Mutating a nanobody against a bacterial PqqD family protein

The target is a bacterial PqqD family protein, possibly one domain of it: MEVNLNPTEARVNIPGDVLFHELDGEAVLLNLQTGKYFGLDPMGTRIWQYLVEYGSPGTVYNKLLEEYDVDAERLRADLLALVDQLEAHGLIRLDPSLDNHESKA

The starting binder is a nanobody, numbered sequentially rather than by an antibody scheme: QVQLQESGGGLVQAGGSLRLSCAASGQTSSILAMGWFRQAPGKEREFVALIFFEDGGTYYADSVQGRFTISRDNAETTVYLQMNSLKPEDTAVYYCAARLKLPAPGDEGELYWGQGTQVTVSS

Modelled complex:
């Protein structure tokens, strides 16, 4: 399974049947359709919240760089790894964003 | 291992009430959340309500919000579903479910199911 190397070109869609429950800065995600469960540590919880708000991993990446004093390469790797795990667990769906990529000739 | 036993199902008139119980036994100290799902004939199983044990947080399907209340006996691992203002479309087999705590972030948790209890709402 390959991680998308162009995160700004993907859109995150969250199924309406995914429950988010935050507890003490961490969170759990529950797919209400399948019953699958996924735990998030504090950084993962923040990433999830931004994914819900902005829908674009590229936008989330830039927001986190502005908000935290973190290594950019490490952040990118961690973000992409989490997005990949969330997709594998059926907690998000990734769609390519092709509609605004090229202007008409 | 966790075992779940539902009780309290039955036949009730539309507009009436029922209270379901689910008792958990076995390794209950690892339970993260318990709740209820239901399955009507010819339909997929659907979420009804869930309560998290650690903080008491509750969640409901839109179709039951305001009519159903999930609660828990703090001294026991028993969860209740108070069902008010029942409608014929609430007719289903109701399953108790328990979700166990995960040992690490990103791990899938185990989900345990009861045997089910029939609720029939007549007009």
């Amino acid at each position: 399974m390959e991680v998308n190397l162009n995160p700004t070109e993907a859109r995150v869609n969250i199924p309406g049947d995914v429950l988010f429950h935050e507890l003490d800065g961490e969170a759990v995600l529950l797919n209400l359709q399948t019953g699958k469960y996924f735990g998030l540590d504090p950084m993962g919880t923040r990433i999830w919240q931004y994914l819900v708000e902005y829908g674009s991993p590229g936008t989330v990446y830039n927001k986190l760089l502005e908000e935290y004093d973190v290594d950019a390469e490490r952040l990118r790797a961690d973000l992409l790894a989490l997005v990949d795990q969330l997709e594998a667990h059926g907690l998000i769906r990734l769609d390519p964003s092709l509609d605004n990529h090229e202007s008409k000739a | 291992q966790v075992q779940l036993q539902e009780s309290g199902g039955g036949l009730v008139q539309a507009g009436g009430s029922l209270r379901l119980s689910c008792a958990a036994s076995g390794q209950t100290s690892s339970i993260l959340a318990m709740g209820w799902f239901r399955q009507a004939p010819g339909k997929e199983r659907e979420f009804v309500a869930l309560i998290f044990f650690e903080d008491g947080g509750t969640y409901y399907a839109d179709s039951v919000q305001g009519r159903f209340t999930i609660s828990r006996d703090n001294a026991e691992t028993t969860v209740y579903l108070q069902m008010n203002s029942l409608k014929p479309e609430d007719t289903a087999v109701y399953y108790c479910a328990a979700r166990l705590k995960l040992p690490a972030p990103g791990d899938e948790g185990e989900l345990y199911w009861g045997q089910g209890t029939q609720v029939t709402v007549s007009s």

All structures and changes in binding described here come from computation, not measurement.

The first mutant, D55T, is predicted to reduce binding relative to the starting design, our initial reference. In the binder's CDR2 loop, D55 hydrogen-bonds to target H21 and rests against target L23. Threonine is uncharged and branches near the backbone, so it may suit that histidine less well, but the mutant has no reliable modelled placement to confirm this.

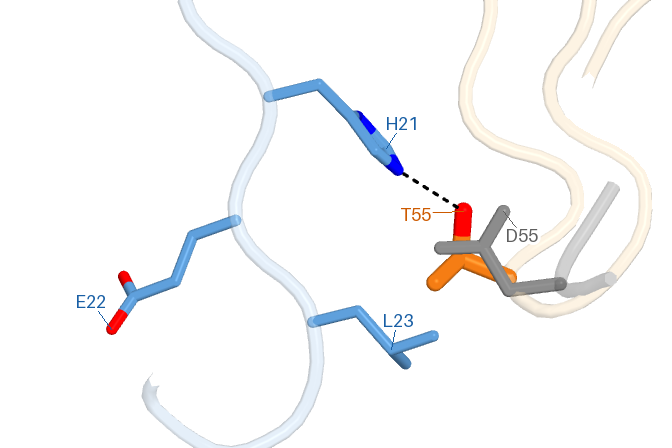
D55T beside target H21, E22 and L23, with the old side chain gray, the new one orange and target residues blue. Dashes in these pictures mark polar contacts in a single prediction; only those that persist from model to model count as bonds in the text.

There is reason to expect that F52I weakens binding. The binder's F52, also in CDR2, lies against target L19, H21 and V28, whereas the isoleucine mutant cannot be placed with confidence. Both side chains are hydrophobic, which suggests that this patch needs the breadth of a flat ring as well.

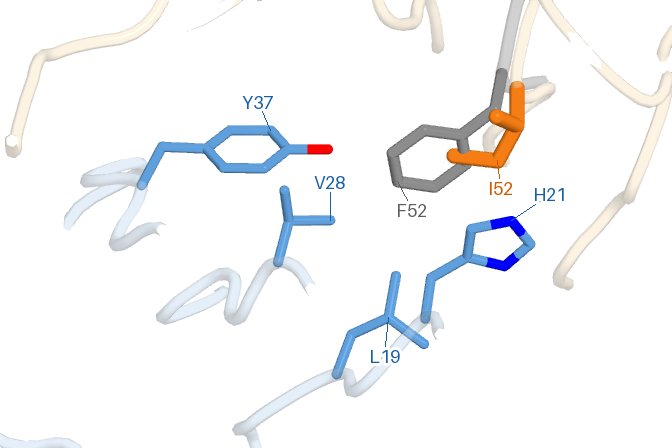
F52I with target L19, H21, V28 and Y37.

The binder with D55L should bind less tightly than the reference. Leucine could in principle pack against target L23, but its side chain cannot replace the aspartate's hydrogen bond to target H21. No dependable complex emerges, so the importance of that bond remains an inference.

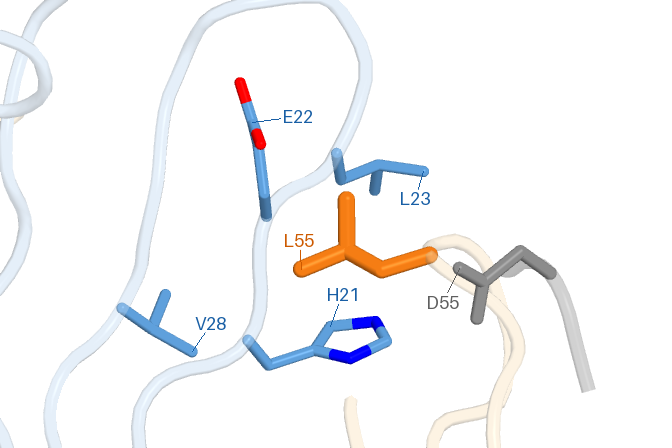
D55L laid onto the reference pose, near target H21, E22, L23 and V28.

For F52L/G106P, the prediction is a setback. The pair removes the CDR2 ring covering target L19, H21 and V28 and stiffens CDR3 where the glycine backbone hydrogen-bonds to target H89. Proline restricts backbone angles and lacks an amide hydrogen. Either substitution could be responsible, and the mutant's position on the target is uncertain.

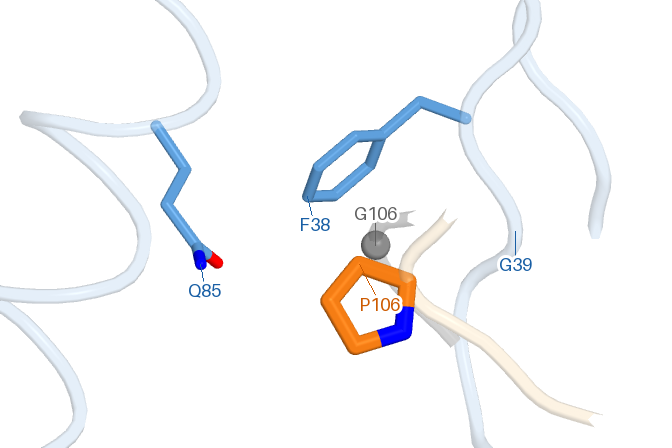
G106P with target F38, G39 and Q85.

With L102H/G106V, computed affinity stays about level. In the reference CDR3, L102 packs against target Y37 and the G106 backbone bonds to target H89. Neither replacement keeps a steady contact, so these interactions appear dispensable here. A tie does not replace the reference, and both substitutions are dropped.

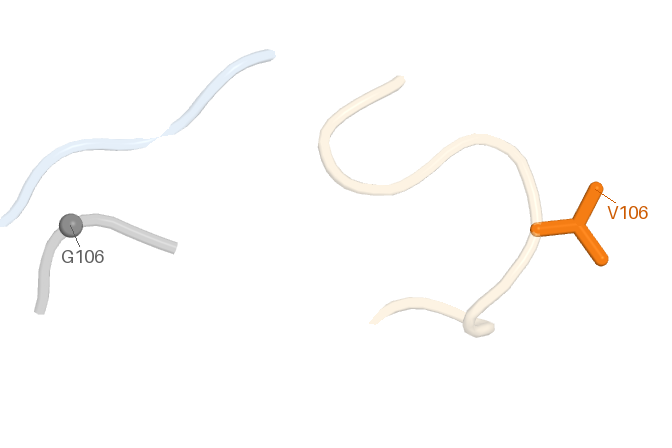
G106V, with the old binder laid onto the new pose.

What G106N does to predicted binding is essentially nothing. In place of the glycine's bond to target H89, the asparagine hydrogen-bonds to the side chain and backbone of target D41, while its own backbone bonds to target G39 and Q85. Binder L32, F37 and L102 also gain packing against target V28, G35 and G39, respectively. These additions do not explain the flat result, although new hydrogen bonds often only repay the cost of displacing water.

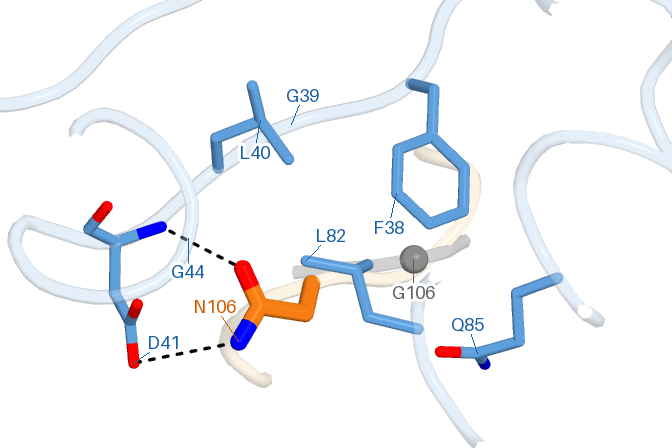
G106N among target F38, G39, L40, D41 and Q85.

We can expect E108H/G109Y to make binding much weaker. In CDR3, E108 forms a salt bridge with target K36 and leans on target H89, while G109 only grazes target Y37. The mutant has no trustworthy pose. Histidine gives up the negative charge, and tyrosine may crowd a place where the loop runs close to the target, but the two effects cannot be separated.

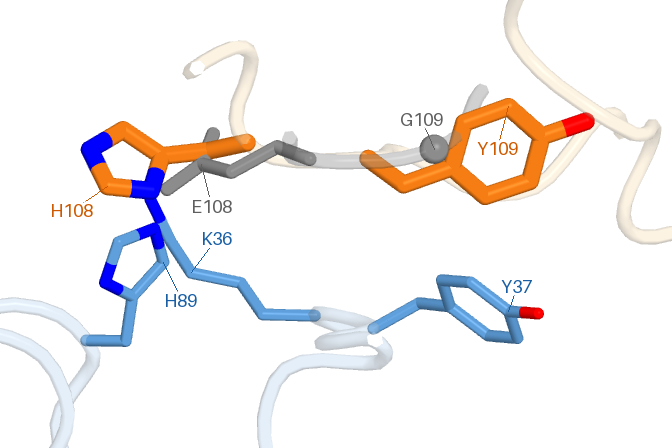
E108H/G109Y laid onto the reference pose, with target K36, Y37 and H89.

A binder carrying L32F/L102Y should hold the target about as well as the reference does. Both leucines, in CDR1 and CDR3 respectively, pack against target Y37. The new F32 keeps that contact and reaches target V28, while Y102 meets target Y37 through a backbone hydrogen bond instead. Together, the larger rings bring no evident advantage.

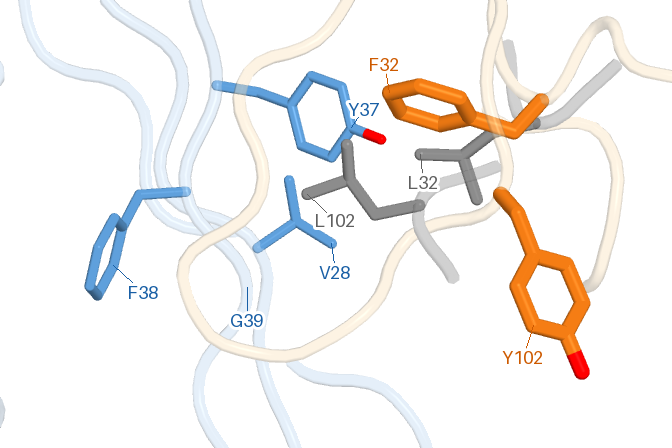
L32F/L102Y with target V28, Y37, F38 and G39.

L50R amounts to a large predicted setback. The binder's L50, in CDR2, makes only glancing contact with target L19 and L30, and with arginine there the binder finds no convincing placement. A long, charged side chain is probably hard to accommodate beside these leucines. Even a position with little contact can be tightly constrained.

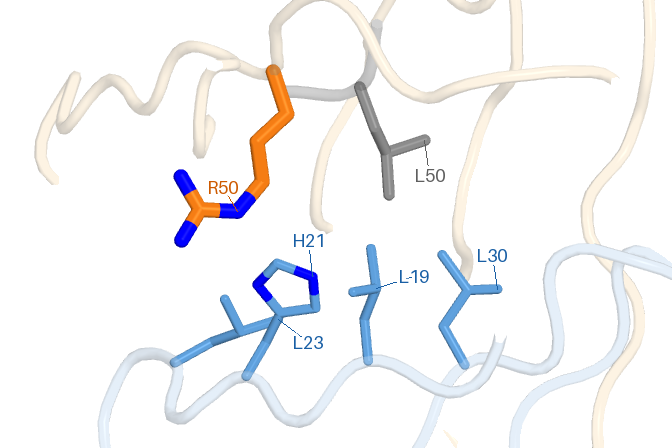
L50R with target L19, H21, L23 and L30.

With L32Q, computed affinity goes up. The CDR1 leucine packs against target Y37, yet the glutamine has no lasting target contact. The other changes are in CDR3: R99 loses its hydrogen bond to the target G35 backbone and gains packing on target V28, P105 meets target D41, and D107 pairs backbone to backbone with target G39. The benefit may therefore be indirect, through a resettling of CDR3. This mutant becomes the reference.

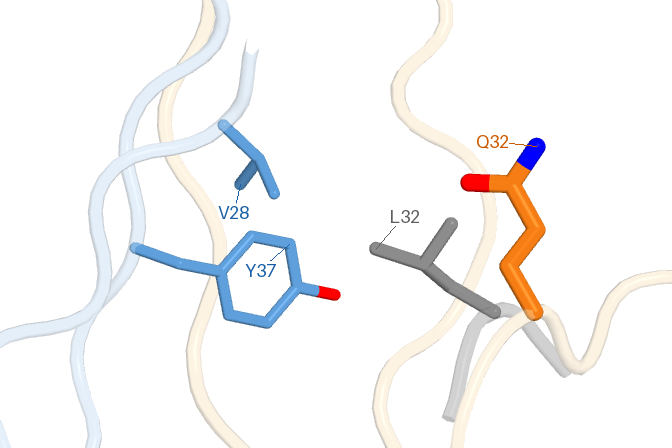
L32Q with target V28 and Y37.

Relative to this new reference, A104S does essentially nothing to predicted binding. Neither alanine nor serine at this CDR3 position touches the target consistently, so the added hydroxyl presumably has no partner there.

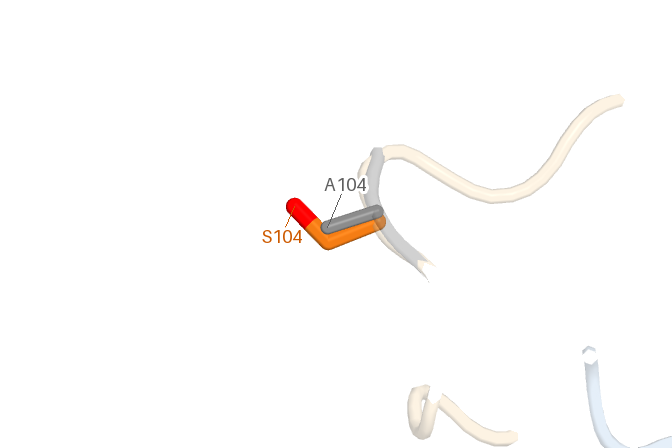
A close-up of A104S in the binder.

There are grounds to expect far weaker binding from D55L/L111N. The pair removes the aspartate that bonds to target H21 and a CDR3 leucine that packs against target L30, G35 and Y37 while pairing its backbone with that of G35. No reliable pose results. Polar asparagine seems a poor match for that patch, but D55L is already unfavorable alone in the starting design, so the share due to L111N is unknown.

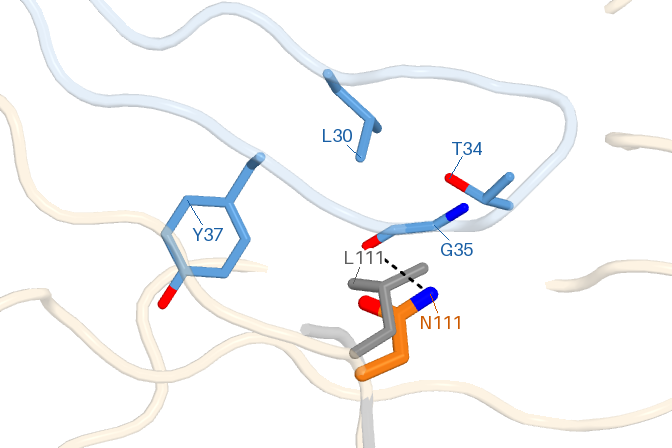
L111N with target L30, T34, G35 and Y37.

The binder with Q32A/R99M should bind far more tightly than the reference. Alanine at binder position 32, like glutamine, makes no steady contact. In CDR3, methionine retains the arginine's packing on target V28 and Y37 and adds target L30. Elsewhere, binder F47 and L50 close onto target L19, and binder E108 onto target F38. Removing a charge from a hydrophobic patch is a plausible explanation, though the smaller residue at 32 may also contribute. Both substitutions are carried forward in the new reference.

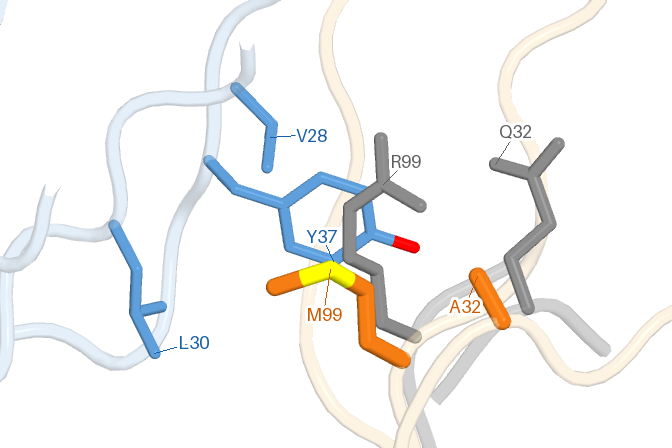
Q32A/R99M with target V28, L30 and Y37.

The modelled effect of F52N/L102M is to reduce binding sharply. Binder N52 touches and hydrogen-bonds to target H21 but gives up the ring's packing on target L19 and V28. Its CDR2 neighbors suffer too: L50 leaves target L19, D55 loses its bond to target H21, and Y59 loses its bond to the target F20 backbone. In CDR3, M102 shifts from target Y37 to E26, A27 and V28, while binder P103 and E108 gain packing on target Y37 and K36, respectively. Given F52I, losing the ring is the likelier cause, though this pair does not isolate it.

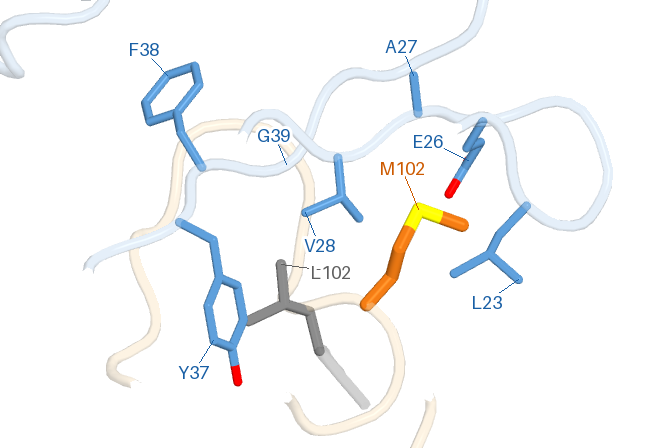
L102M with target residues including E26, A27, V28 and Y37.

L100H is expected to make binding neither stronger nor weaker. This CDR3 residue hydrogen-bonds to target Y37 through its backbone, and histidine preserves that bond.

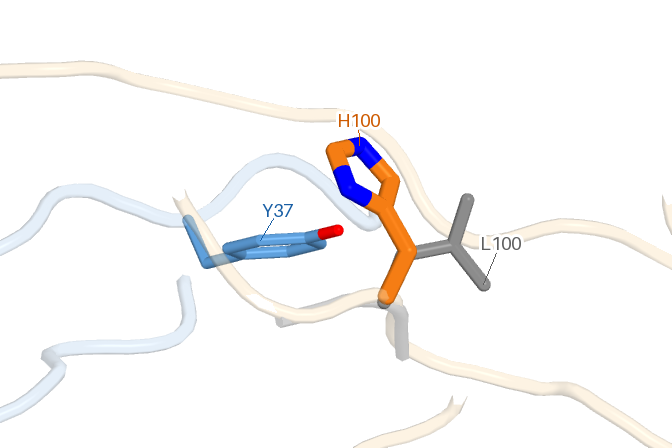
L100H beside target Y37.

The L100W mutant should bind about as tightly as the reference. The backbone bond to target Y37 survives again, although binder E108 loses its packing on target F38. With leucine, histidine and tryptophan performing alike, position 100 seems to contribute mainly through its backbone.

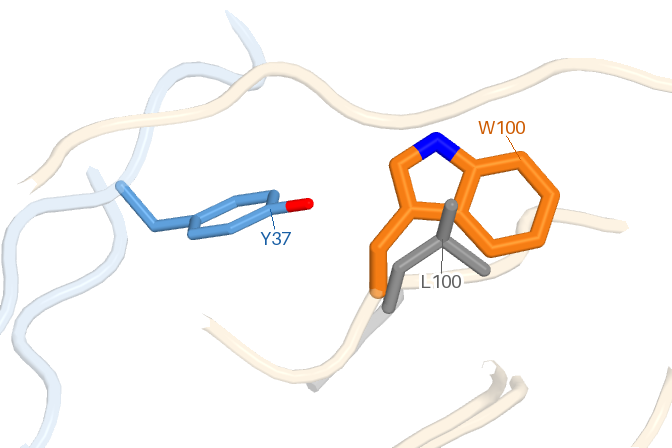
L100W beside target Y37.

For M99S, the prediction is a neutral change. Serine keeps contact with target Y37 but not with V28 or L30. Binder F47 and L50 also lose target L19, and binder F52 loses target V28. The contacts do not explain why this costs so little. The result suggests that the gain from Q32A/R99M owes more to removing arginine, or to alanine at 32, than to methionine's packing. The reference keeps M99.

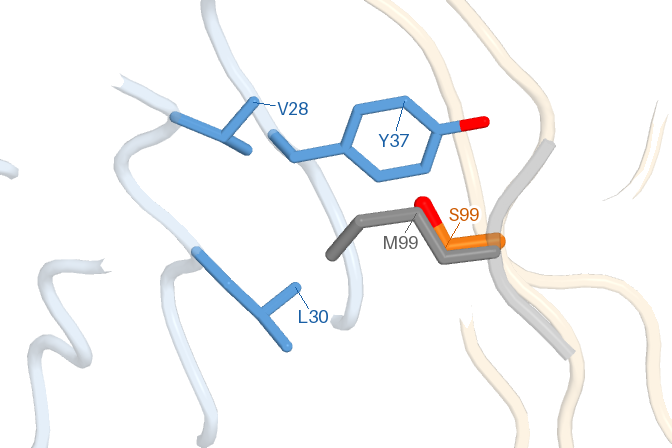
M99S with target V28, L30 and Y37.

With E110P, computed affinity is roughly unchanged. The CDR3 glutamate lies against target K36, whereas proline only brushes target G35, K36 and Y37. Binder R45 gains a hydrogen bond to the target Q33 backbone, and binder P103 settles on target V28 and Y37. In exchange, binder L50 and M99 lose packing on target L19 and L30, respectively, and L100 loses its backbone bond to target Y37. These gains and losses may cancel.

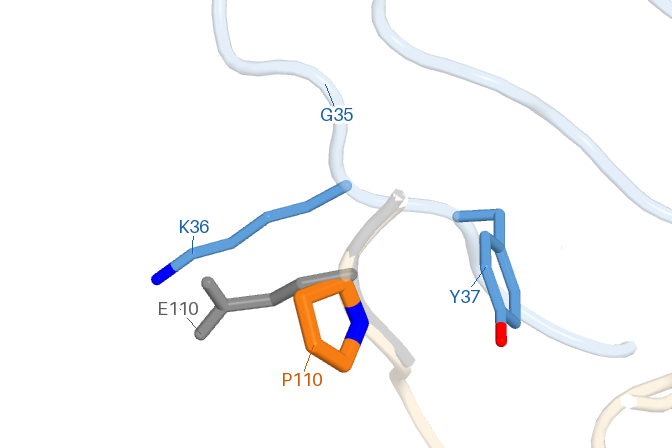
E110P with target G35, K36 and Y37.

G57R leaves predicted binding essentially where it is. The CDR2 glycine scarcely reaches target H21, while arginine packs against it. There seems to be room for a long side chain here, but no reward for it.

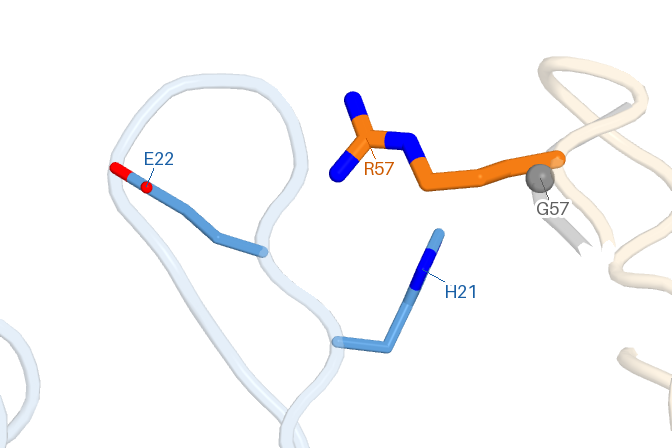
G57R with target H21 and E22.

The best design overall is the Q32A/R99M mutant, which differs from the start by L32A/R99M. It is predicted to bind far better than the starting nanobody, and its interface is modelled with confidence.

Its sequence is: QVQLQESGGGLVQAGGSLRLSCAASGQTSSIAAMGWFRQAPGKEREFVALIFFEDGGTYYADSVQGRFTISRDNAETTVYLQMNSLKPEDTAVYYCAAMLKLPAPGDEGELYWGQGTQVTVSS

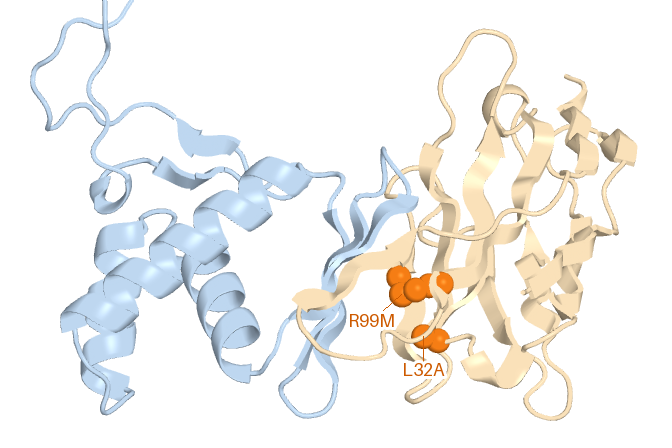
The whole final complex, with the target pale blue, the binder pale orange and the side chains changed by L32A/R99M as orange spheres.

The predictions favor a binder that covers the target's strands with both CDR2 and CDR3. Around target L19, H21, L23 and V28, they favor an aromatic ring at binder 52, aspartate at 55 to hydrogen-bond with the histidine, and leucine over arginine at 50. Binder Y59 adds packing and hydrogen bonds there, and framework F37 and F47 cover target L32, although no mutant tests these residues.

In CDR3, the modelled interface uses backbone hydrogen bonds from binder residues 100, 106, 107, 109 and 111 to target G35, Y37 and G39. Acidic E108, small G109 and hydrophobic L111 look worth keeping, with the caution that the evidence comes from paired substitutions. Near target V28, L30 and Y37, the favored combination is alanine at binder 32 with an uncharged residue at 99, where methionine and serine perform similarly.

The changes to avoid, by these predictions, are removing the ring at binder 52, replacing the aspartate at 55, putting arginine at 50, and exchanging E108 and G109 together for rings. The substitutions tried at binder 57, 100, 104 and 110 are tolerated without benefit, and extra contacts alone are no assurance of stronger predicted binding.